Side-chain changes in an antibody Fv designed against cytochrome c

Target, cytochrome c from an Acidobacteriota bacterium: MRLHYKRLLAASLSIIAFSLTACDSSSSASRHPLTIEEQHGREVFQASCAICHNAYKEEPLQGPPLVGMFRKQALPSGMPATDPHVRETIMTGRRNMPPFNAVLDEKQLNDLMAFLHTL

Starting Fv, heavy and light variable domains: VH: EVQLQQSGAELVRPGSSVKISCKGSGYNFLLASMNWVKQRPGQGLEWIGQIFPRWGITNYNGKFKGKATLTADKSSSTAYMQLSSLTSEDSAVYFCASPNLDYQTDEVFWGQGTSVTVSS VL: DIVLTQSPASLTVSLGQRATISCRASESLLYQGFSALHWYQQKPGQPPKLLIYRASRLESGIPARFSGSGSRTDFTLTINPVEADDVATYYCQQDLKAPLTFGGGTKLEIK

Predicted starting complex, target first:
């Protein structure tokens, strides 16, 4: 029976968290507010990218996870993790990643880049 | 099981158009690209282009821009390639291919090929 | 465009011998710590069949006598030992970026 299912009903003792309205004591310190541009970039990411890329988990999907992508020494391709190389990859595509040059306008691309820098 | 079923052989006249199909089953058609490859008799393989059905994004080899038009019907999981202004140089076998590329492994599924013969 | 240069164009070997096919790319194919270079086998009247992906990984169902090596720009397909079923044309192919390109092919024959 020790096979492959587990039910984890962990009642996390959120320190926080008074049961009621007092729970807004903000135990969410691990999240940072996004600018308006970064929020728009996240919406672009959700619409076109999230189905293949995890932004906040290290688990790969069809594409690699993007957690901390600009804090790393190199992109998955081995090229420097710089804005020009990332923009080129998005616009022209790589392997099973579509080229988005006909779908994203300049503002969407800029806002997407702003969001990716928050990862 | 994954299958890519292509439409049957075509015999067509110069200057006309032809539209060939590739129906995919057994995988997620919307998340994989559909690629088209040309092979003339006794020749190598040429990539024509691809379509990403979820976004409707197409990407063409420059050699085939204006010659090939790629479309997809999401509801029937079918990709199409139309070849226009046919000449004898368009006589070839055309394959569809759909890569299933994840982070760890690659698979590529191929159709059986469609023969197009352009006769004067 | 990324040009793939295969050599030789044709190769004749005896059964049981080693066959070696080379592919050189005009630019690095490195992607995510692997090279986006793949090897296909094609027999007459059939679609291409994937043998080796990402330069060196054996596709499921392909015999272990097929192997791939190399990285970045210089790649090799090795067939050892060569068997009668291996009579075919072999292509390298890159999918790093569009246009996707194939090598010119290497026809393997057995003497």
């Amino acid at each position: 029976m020790r096979l492959h299912y587990k039910r984890l009903l962990a009642a996390s003792l959120s320190i926080i968290a008074f049961s009621l309205t007092a729970c807004d004591s903000s135990s969410s310190a691990s999240r940072h507010p996004l600018t308006i541009e970064e929020q728009h970039g996240r919406e672009v990411f959700q619409a076109s990218c999230a189905i293949c890329h995890n932004a906040y988990k290290e688990e790969p999907l069809q594409g690699p996870p993007l957690v901390g992508m600009f804090r790393k020494q190199a992109l998955p391709s081995g090229m420097p993790a710089t804005d020009p190389h990332v923009r080129e990859t998005i616009m022209t595509g790589r392997r099973n990643m579509p080229p988005f040059n006909a779908v994203l306008d300049e503002k969407q691309l800029n806002d997407l880049m702003a969001f990716l820098h928050t990862l | 099981e994954v299958q890519l079923q292509q439409s049957g052989a075509e015999l067509v006249r110069p200057g006309s158009s032809v539209k060939i199909s590739c129906k995919g089953s057994g995988y997620n058609f919307l998340l994989a690209s559909m690629n088209w490859v040309k092979q003339r008799p006794g020749q190598g393989l040429e990539w024509i282009g691809q379509i990403f059905p979820r976004w409707g994004i197409t990407n063409y080899n420059g050699k085939f821009k204006g010659k090939a038009t790629l479309t997809a019907d999401k509801s029937s999981s079918t990709a199409y390639m139309q070849l226009s202004s046919l000449t004898s140089e368009d006589s070839a076998v055309y394959f569809c291919a759909s890569p299933n590329l994840d982070y760890q492994t690659d698979e590529v599924f191929w159709g059986q090929g469609t023969s197009v013969t352009v006769s004067s | 465009d990324i040009v793939l240069t295969q050599s030789p164009a044709s190769l004749t070997v005896s059964l049981g011998q080693r066959a070696t096919i080379s592919c050189r790319a005009s630019e690095s194919l490195l992607y995510q710590g692997f090279s986006a270079l793949h090897w296909y086998q094609q027999k007459p009247g059939q679609p291409p069949k994937l043998l080796i992906y990402r330069a060196s990984r054996l596709e499921s169902g392909i015999p272990a006598r097929f192997s791939g090596s190399g990285s970045r720009t210089d790649f090799t397909l090795t067939i050892n030992p060569v068997e009668a079923d291996d009579v075919a044309t072999y292509y390298c192919q890159q999918d790093l970026k569009a246009p996707l390109t194939f090598g010119g092919g290497t026809k393997l024959e057995i003497k």

The site comprises helical target residues S48, I51 and C52 and loop residues P60 to P64, P76, S77, R94 to F100 and V103. Numbering runs sequentially along each chain rather than following an antibody scheme. All structures and binding effects described here are predicted, not measured.

Initially, heavy-chain CDR-H2 covers the target's proline-containing stretch around P98, while CDR-H3 and the light-chain loops meet at target R95, which forms salt bridges with heavy-chain D106 and light-chain D95. The starting Fv serves as the running best until a variant surpasses it.

Variant 1 changes heavy-chain I to H at position 57 and L to Y at position 101. The prediction is a decline from the running best. I57 lies across target P98, P99, F100 and V103, whereas histidine keeps only P99, hydrogen bonding to its backbone. Tyrosine gives up leucine's contact with target R95 and only grazes Q62 and N96. The pose shifts and the heavy-chain D106 salt bridge disappears. Lost nonpolar coverage is a plausible cause, but neither change is isolated.

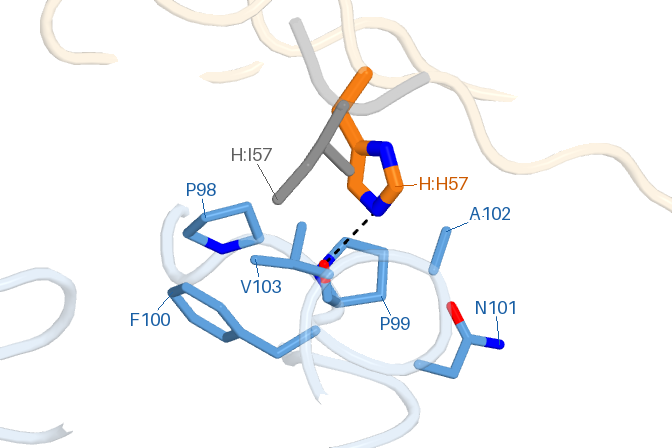
Heavy-chain I to H at position 57 beside target P98, P99, F100 and V103, with the old side chain gray, the new one orange and target residues blue. These views use one predicted model apiece and draw its polar contacts as dashes; the text counts only contacts that most of the models share.

Variant 2 changes heavy-chain L to R at position 101 alone. Modelled target engagement is reduced relative to the running best. Leucine rests against target R95 and N96; arginine makes a backbone hydrogen bond with N96 but brings positive charge close to R95. Repulsion and lost packing probably outweigh this bond and a new one between heavy-chain W55 and the target S48 backbone.

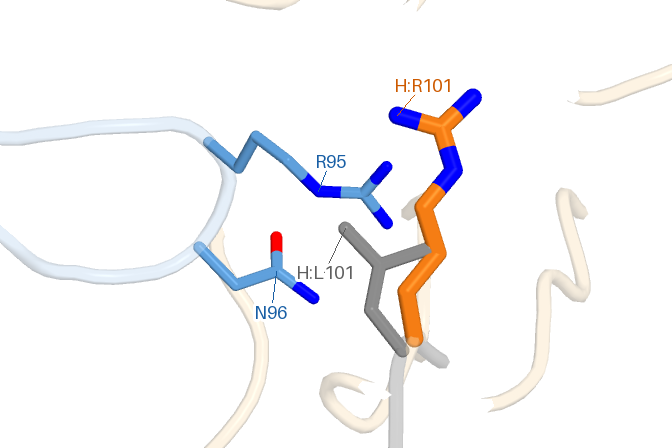
Heavy-chain L to R at position 101, with target R95 and N96.

Variant 3 combines heavy-chain S to M at position 33 with light-chain L to S at position 96. The pair is expected to weaken binding greatly. Originally, S33 in CDR-H1 and L96 in CDR-L3 make backbone hydrogen bonds with target N96 and R95, respectively. The variant cannot be placed reliably, so its contacts are unknown. Methionine may crowd the target loop, or serine may support CDR-L3 less well.

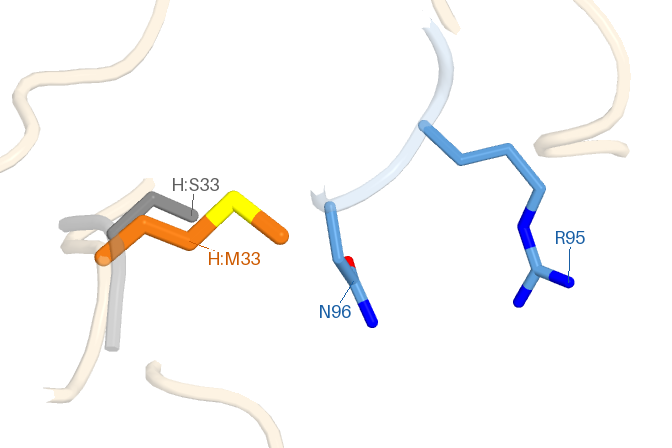
Heavy-chain S to M at position 33, near target R95 and N96.

Variant 4 changes heavy-chain F to M at position 52 and Y to S at position 103. Together these should make predicted binding far weaker. F52 spans target N96 to P99, and Y103 lies against P60 and P64; without them, no dependable pose emerges. Aromatic rings stack well on proline, so either loss could be responsible.

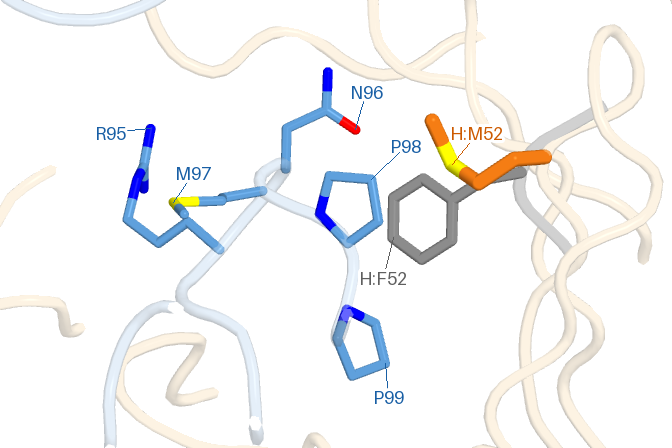
Heavy-chain F to M at position 52, overlaid on the earlier design's pose, with target R95 to P99.

Variant 5 changes heavy-chain R to M at position 54. Relative to the running best, this leaves the computed association about the same, and it is not kept. Arginine hydrogen bonds to the target A47 backbone and leans on I51, while methionine only brushes I51. The charge and hydrogen bond therefore appear dispensable.

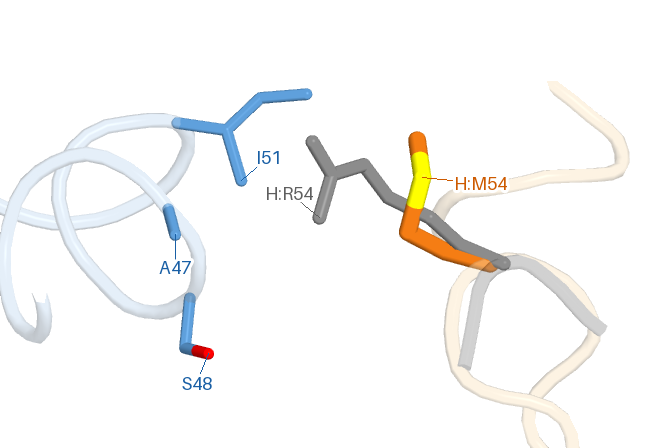
Heavy-chain R to M at position 54, with target A47, S48 and I51.

Variant 6 changes heavy-chain S to R at position 33 and L to H at position 101. Predicted affinity shows a large decline from the running best. Both original residues contact target N96, and the variant yields no trustworthy arrangement. As in variant 3, a bulky residue replaces the serine, suggesting limited room, although each case includes another change.

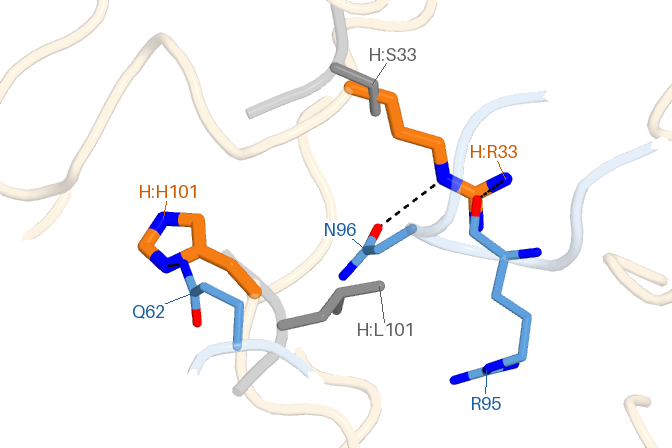
Heavy-chain L to H at position 101 and S to R at position 33, with target Q62, R95 and N96.

Variant 7 pairs heavy-chain F to L at position 52 with light-chain L to M at position 30. Computed engagement is sharply reduced, and the pose is unresolved. L30 only skims target S77, so removing the F52 ring from target N96 to P99 is the likelier cause, consistent with variant 4 but unproven.

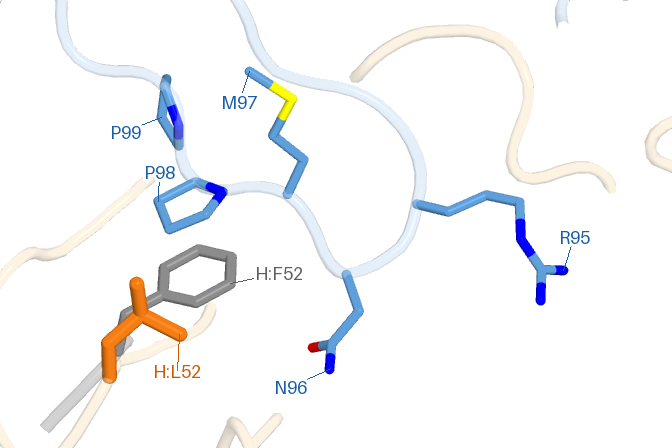
Heavy-chain F to L at position 52, overlaid on the earlier design's pose, with target R95 to P99.

Variant 8 changes light-chain L to I at position 30. This is expected to leave binding essentially as is. Leucine's marginal contact with target S77 gives way to no persistent contact, suggesting that this CDR-L1 position contributes little directly. The starting Fv remains the running best.

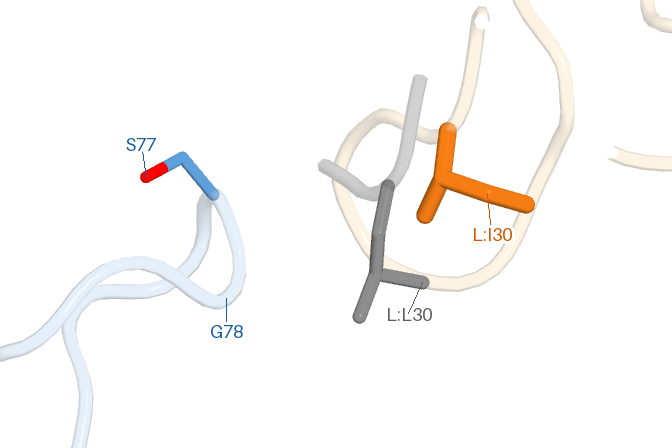
Light-chain L to I at position 30, near target S77 and G78.

Variant 9 changes light-chain L to F at position 100. Adding it should make modelled binding tighter, and the variant becomes the running best. Leucine in this CDR-L3 position has no lasting target contact, whereas phenylalanine reaches R95. An aromatic face suits arginine's flat, charged end, which may explain the gain. Light-chain Q32 also acquires a backbone hydrogen bond with target S77.

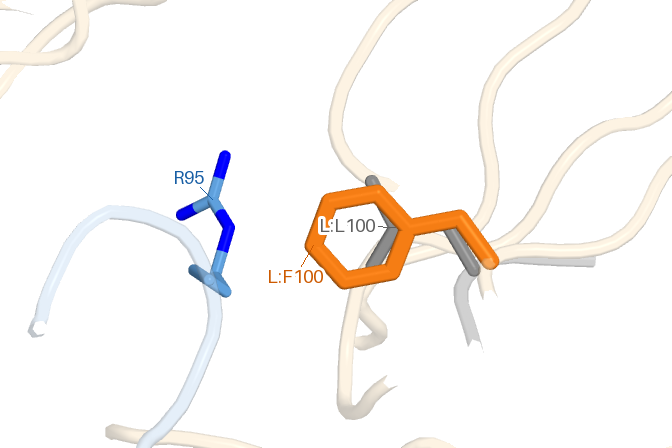
Light-chain L to F at position 100, with target R95.

Variant 10 changes light-chain Q to M at position 32. Relative to the running best, this greatly weakens the predicted association, and glutamine stays. Q32 sits against target P76 and S77, bonding backbone to backbone with S77; methionine contacts L75 instead. The pose shifts, and heavy-chain L101 loses target R95 and N96, although heavy-chain S33 gains hydrogen bonds there. Glutamine seems to help set the Fv's orientation.

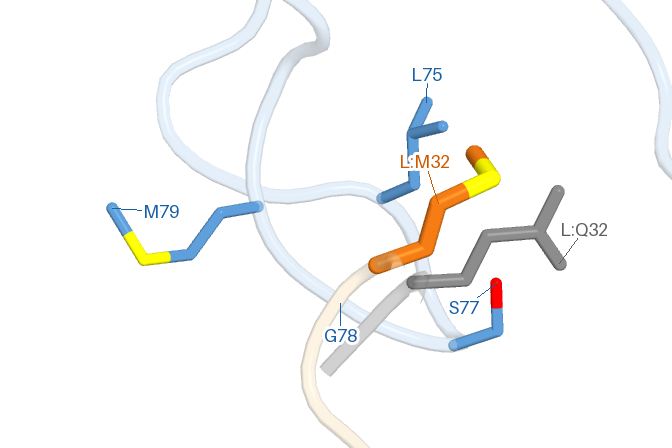
Light-chain Q to M at position 32, with the old binder overlaid on the new pose and target L75, S77, G78 and M79 drawn.

Variant 11 combines heavy-chain D to N at position 102 with light-chain K to Y at position 97. The prediction is an improvement over the running best, and both changes are carried forward. Lysine scarcely reaches target R94, whereas tyrosine settles against it, replacing a positive side chain with a ring suited to arginine. Aspartate grazes target Q62 and asparagine holds no regular contact, while light-chain Q32 loses its bond to S77. The contacts point toward tyrosine, but credit cannot be divided.

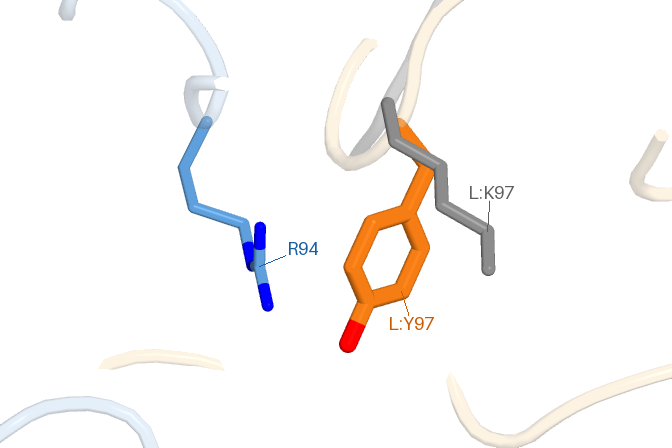
Light-chain K to Y at position 97, with target R94.

Variant 12 changes heavy-chain R to Y at position 54, P to K at position 99 and L to I at position 101. Modelled engagement is improved, making this the running best. Tyrosine retains arginine's contact with target I51. Isoleucine meets target Q62 instead of R95 and N96, and heavy-chain N102 now hydrogen bonds to Q62. Heavy-chain W55 gains target C52, while F52 releases N96, M97 and P99. Lysine, replacing a proline without stable contact, sits near target R95, a like-charge pairing that does not explain the gain. The set may work by seating CDR-H3 against Q62.

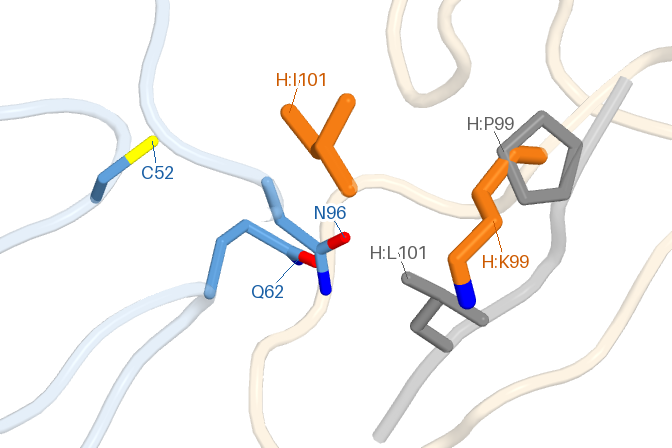
Heavy-chain L to I at position 101 and P to K at position 99, with the old binder overlaid on the new pose and target C52, Q62 and N96 drawn.

Variant 13 changes heavy-chain Y to G at position 54, K to L at position 99 and I back to L at position 101. These changes are expected to weaken binding and are dropped. Glycine loses target I51, L99 trades proximity to R95 for slight contact with N96, and L101 returns from Q62 to R95 and N96. Heavy-chain F52 regains target M97 and P99, but Y103 loses Q62. Coverage of I51 and Q62 may matter more than relief of the charge pairing.

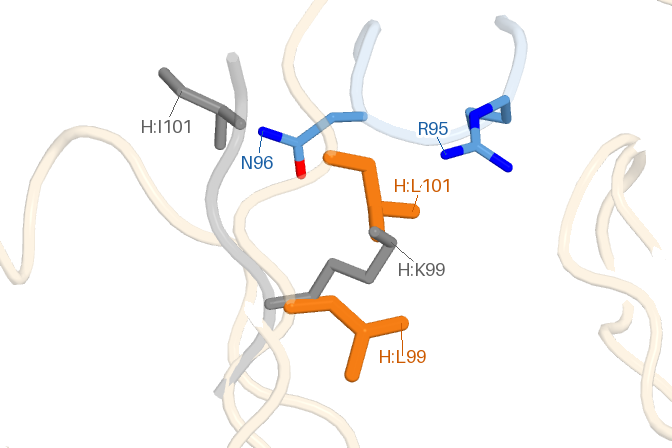
Heavy-chain I to L at position 101 and K to L at position 99, with the old binder overlaid on the new pose and target R95 and N96 drawn.

Variant 14 changes heavy-chain N back to D at position 102. This should make computed binding weaker, so asparagine is retained. Aspartate still touches target Q62 and makes a backbone hydrogen bond with N96, but the hydrogen bond to Q62 vanishes, as does the contact between light-chain F100 and target R95. Asparagine's amide can donate a hydrogen bond where a carboxylate cannot, which plausibly favors it in this setting.

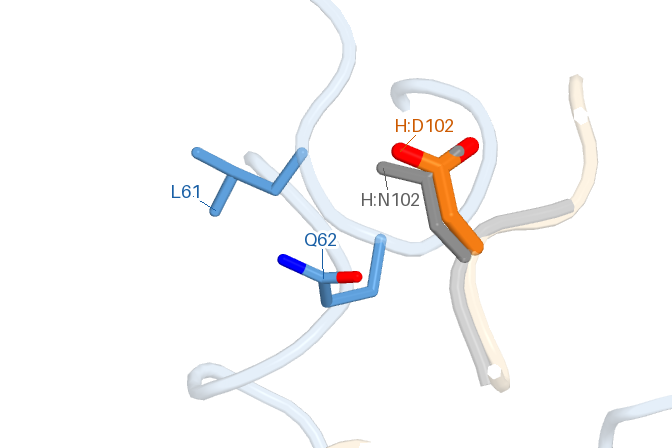
Heavy-chain N to D at position 102, with target L61 and Q62.

The best design overall is variant 12, with heavy-chain Y54, K99, I101 and N102 and light-chain Y97 and F100. It is predicted to bind far better than the starting Fv, through a confidently modelled interface.

Final sequence: VH: EVQLQQSGAELVRPGSSVKISCKGSGYNFLLASMNWVKQRPGQGLEWIGQIFPYWGITNYNGKFKGKATLTADKSSSTAYMQLSSLTSEDSAVYFCASKNINYQTDEVFWGQGTSVTVSS VL: DIVLTQSPASLTVSLGQRATISCRASESLLYQGFSALHWYQQKPGQPPKLLIYRASRLESGIPARFSGSGSRTDFTLTINPVEADDVATYYCQQDLYAPFTFGGGTKLEIK

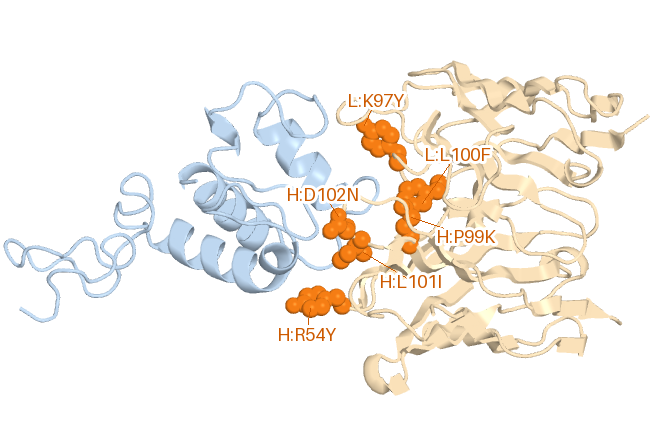
The whole final complex, with the target pale blue, the binder pale orange and side chains that differ from the start as orange spheres.

The predictions favor surrounding target R95 with acids (heavy-chain D106, light-chain D95) and aromatic rings (light-chain Y31, F34 and F100), with light-chain Y97 against target R94. They favor aromatic or nonpolar heavy-chain residues at 52, 54, 55 and 57 over target I51 and P98 to V103, and heavy-chain I101, N102 and Y103 around target Q62. Light-chain Q32 is best kept beside target P76. Single changes argue against methionine there, arginine at heavy-chain 101 and, in the final setting, aspartate at heavy-chain 102. Combined changes suggest, less firmly, avoiding bulk at heavy-chain 33 and loss of the ring at heavy-chain 52.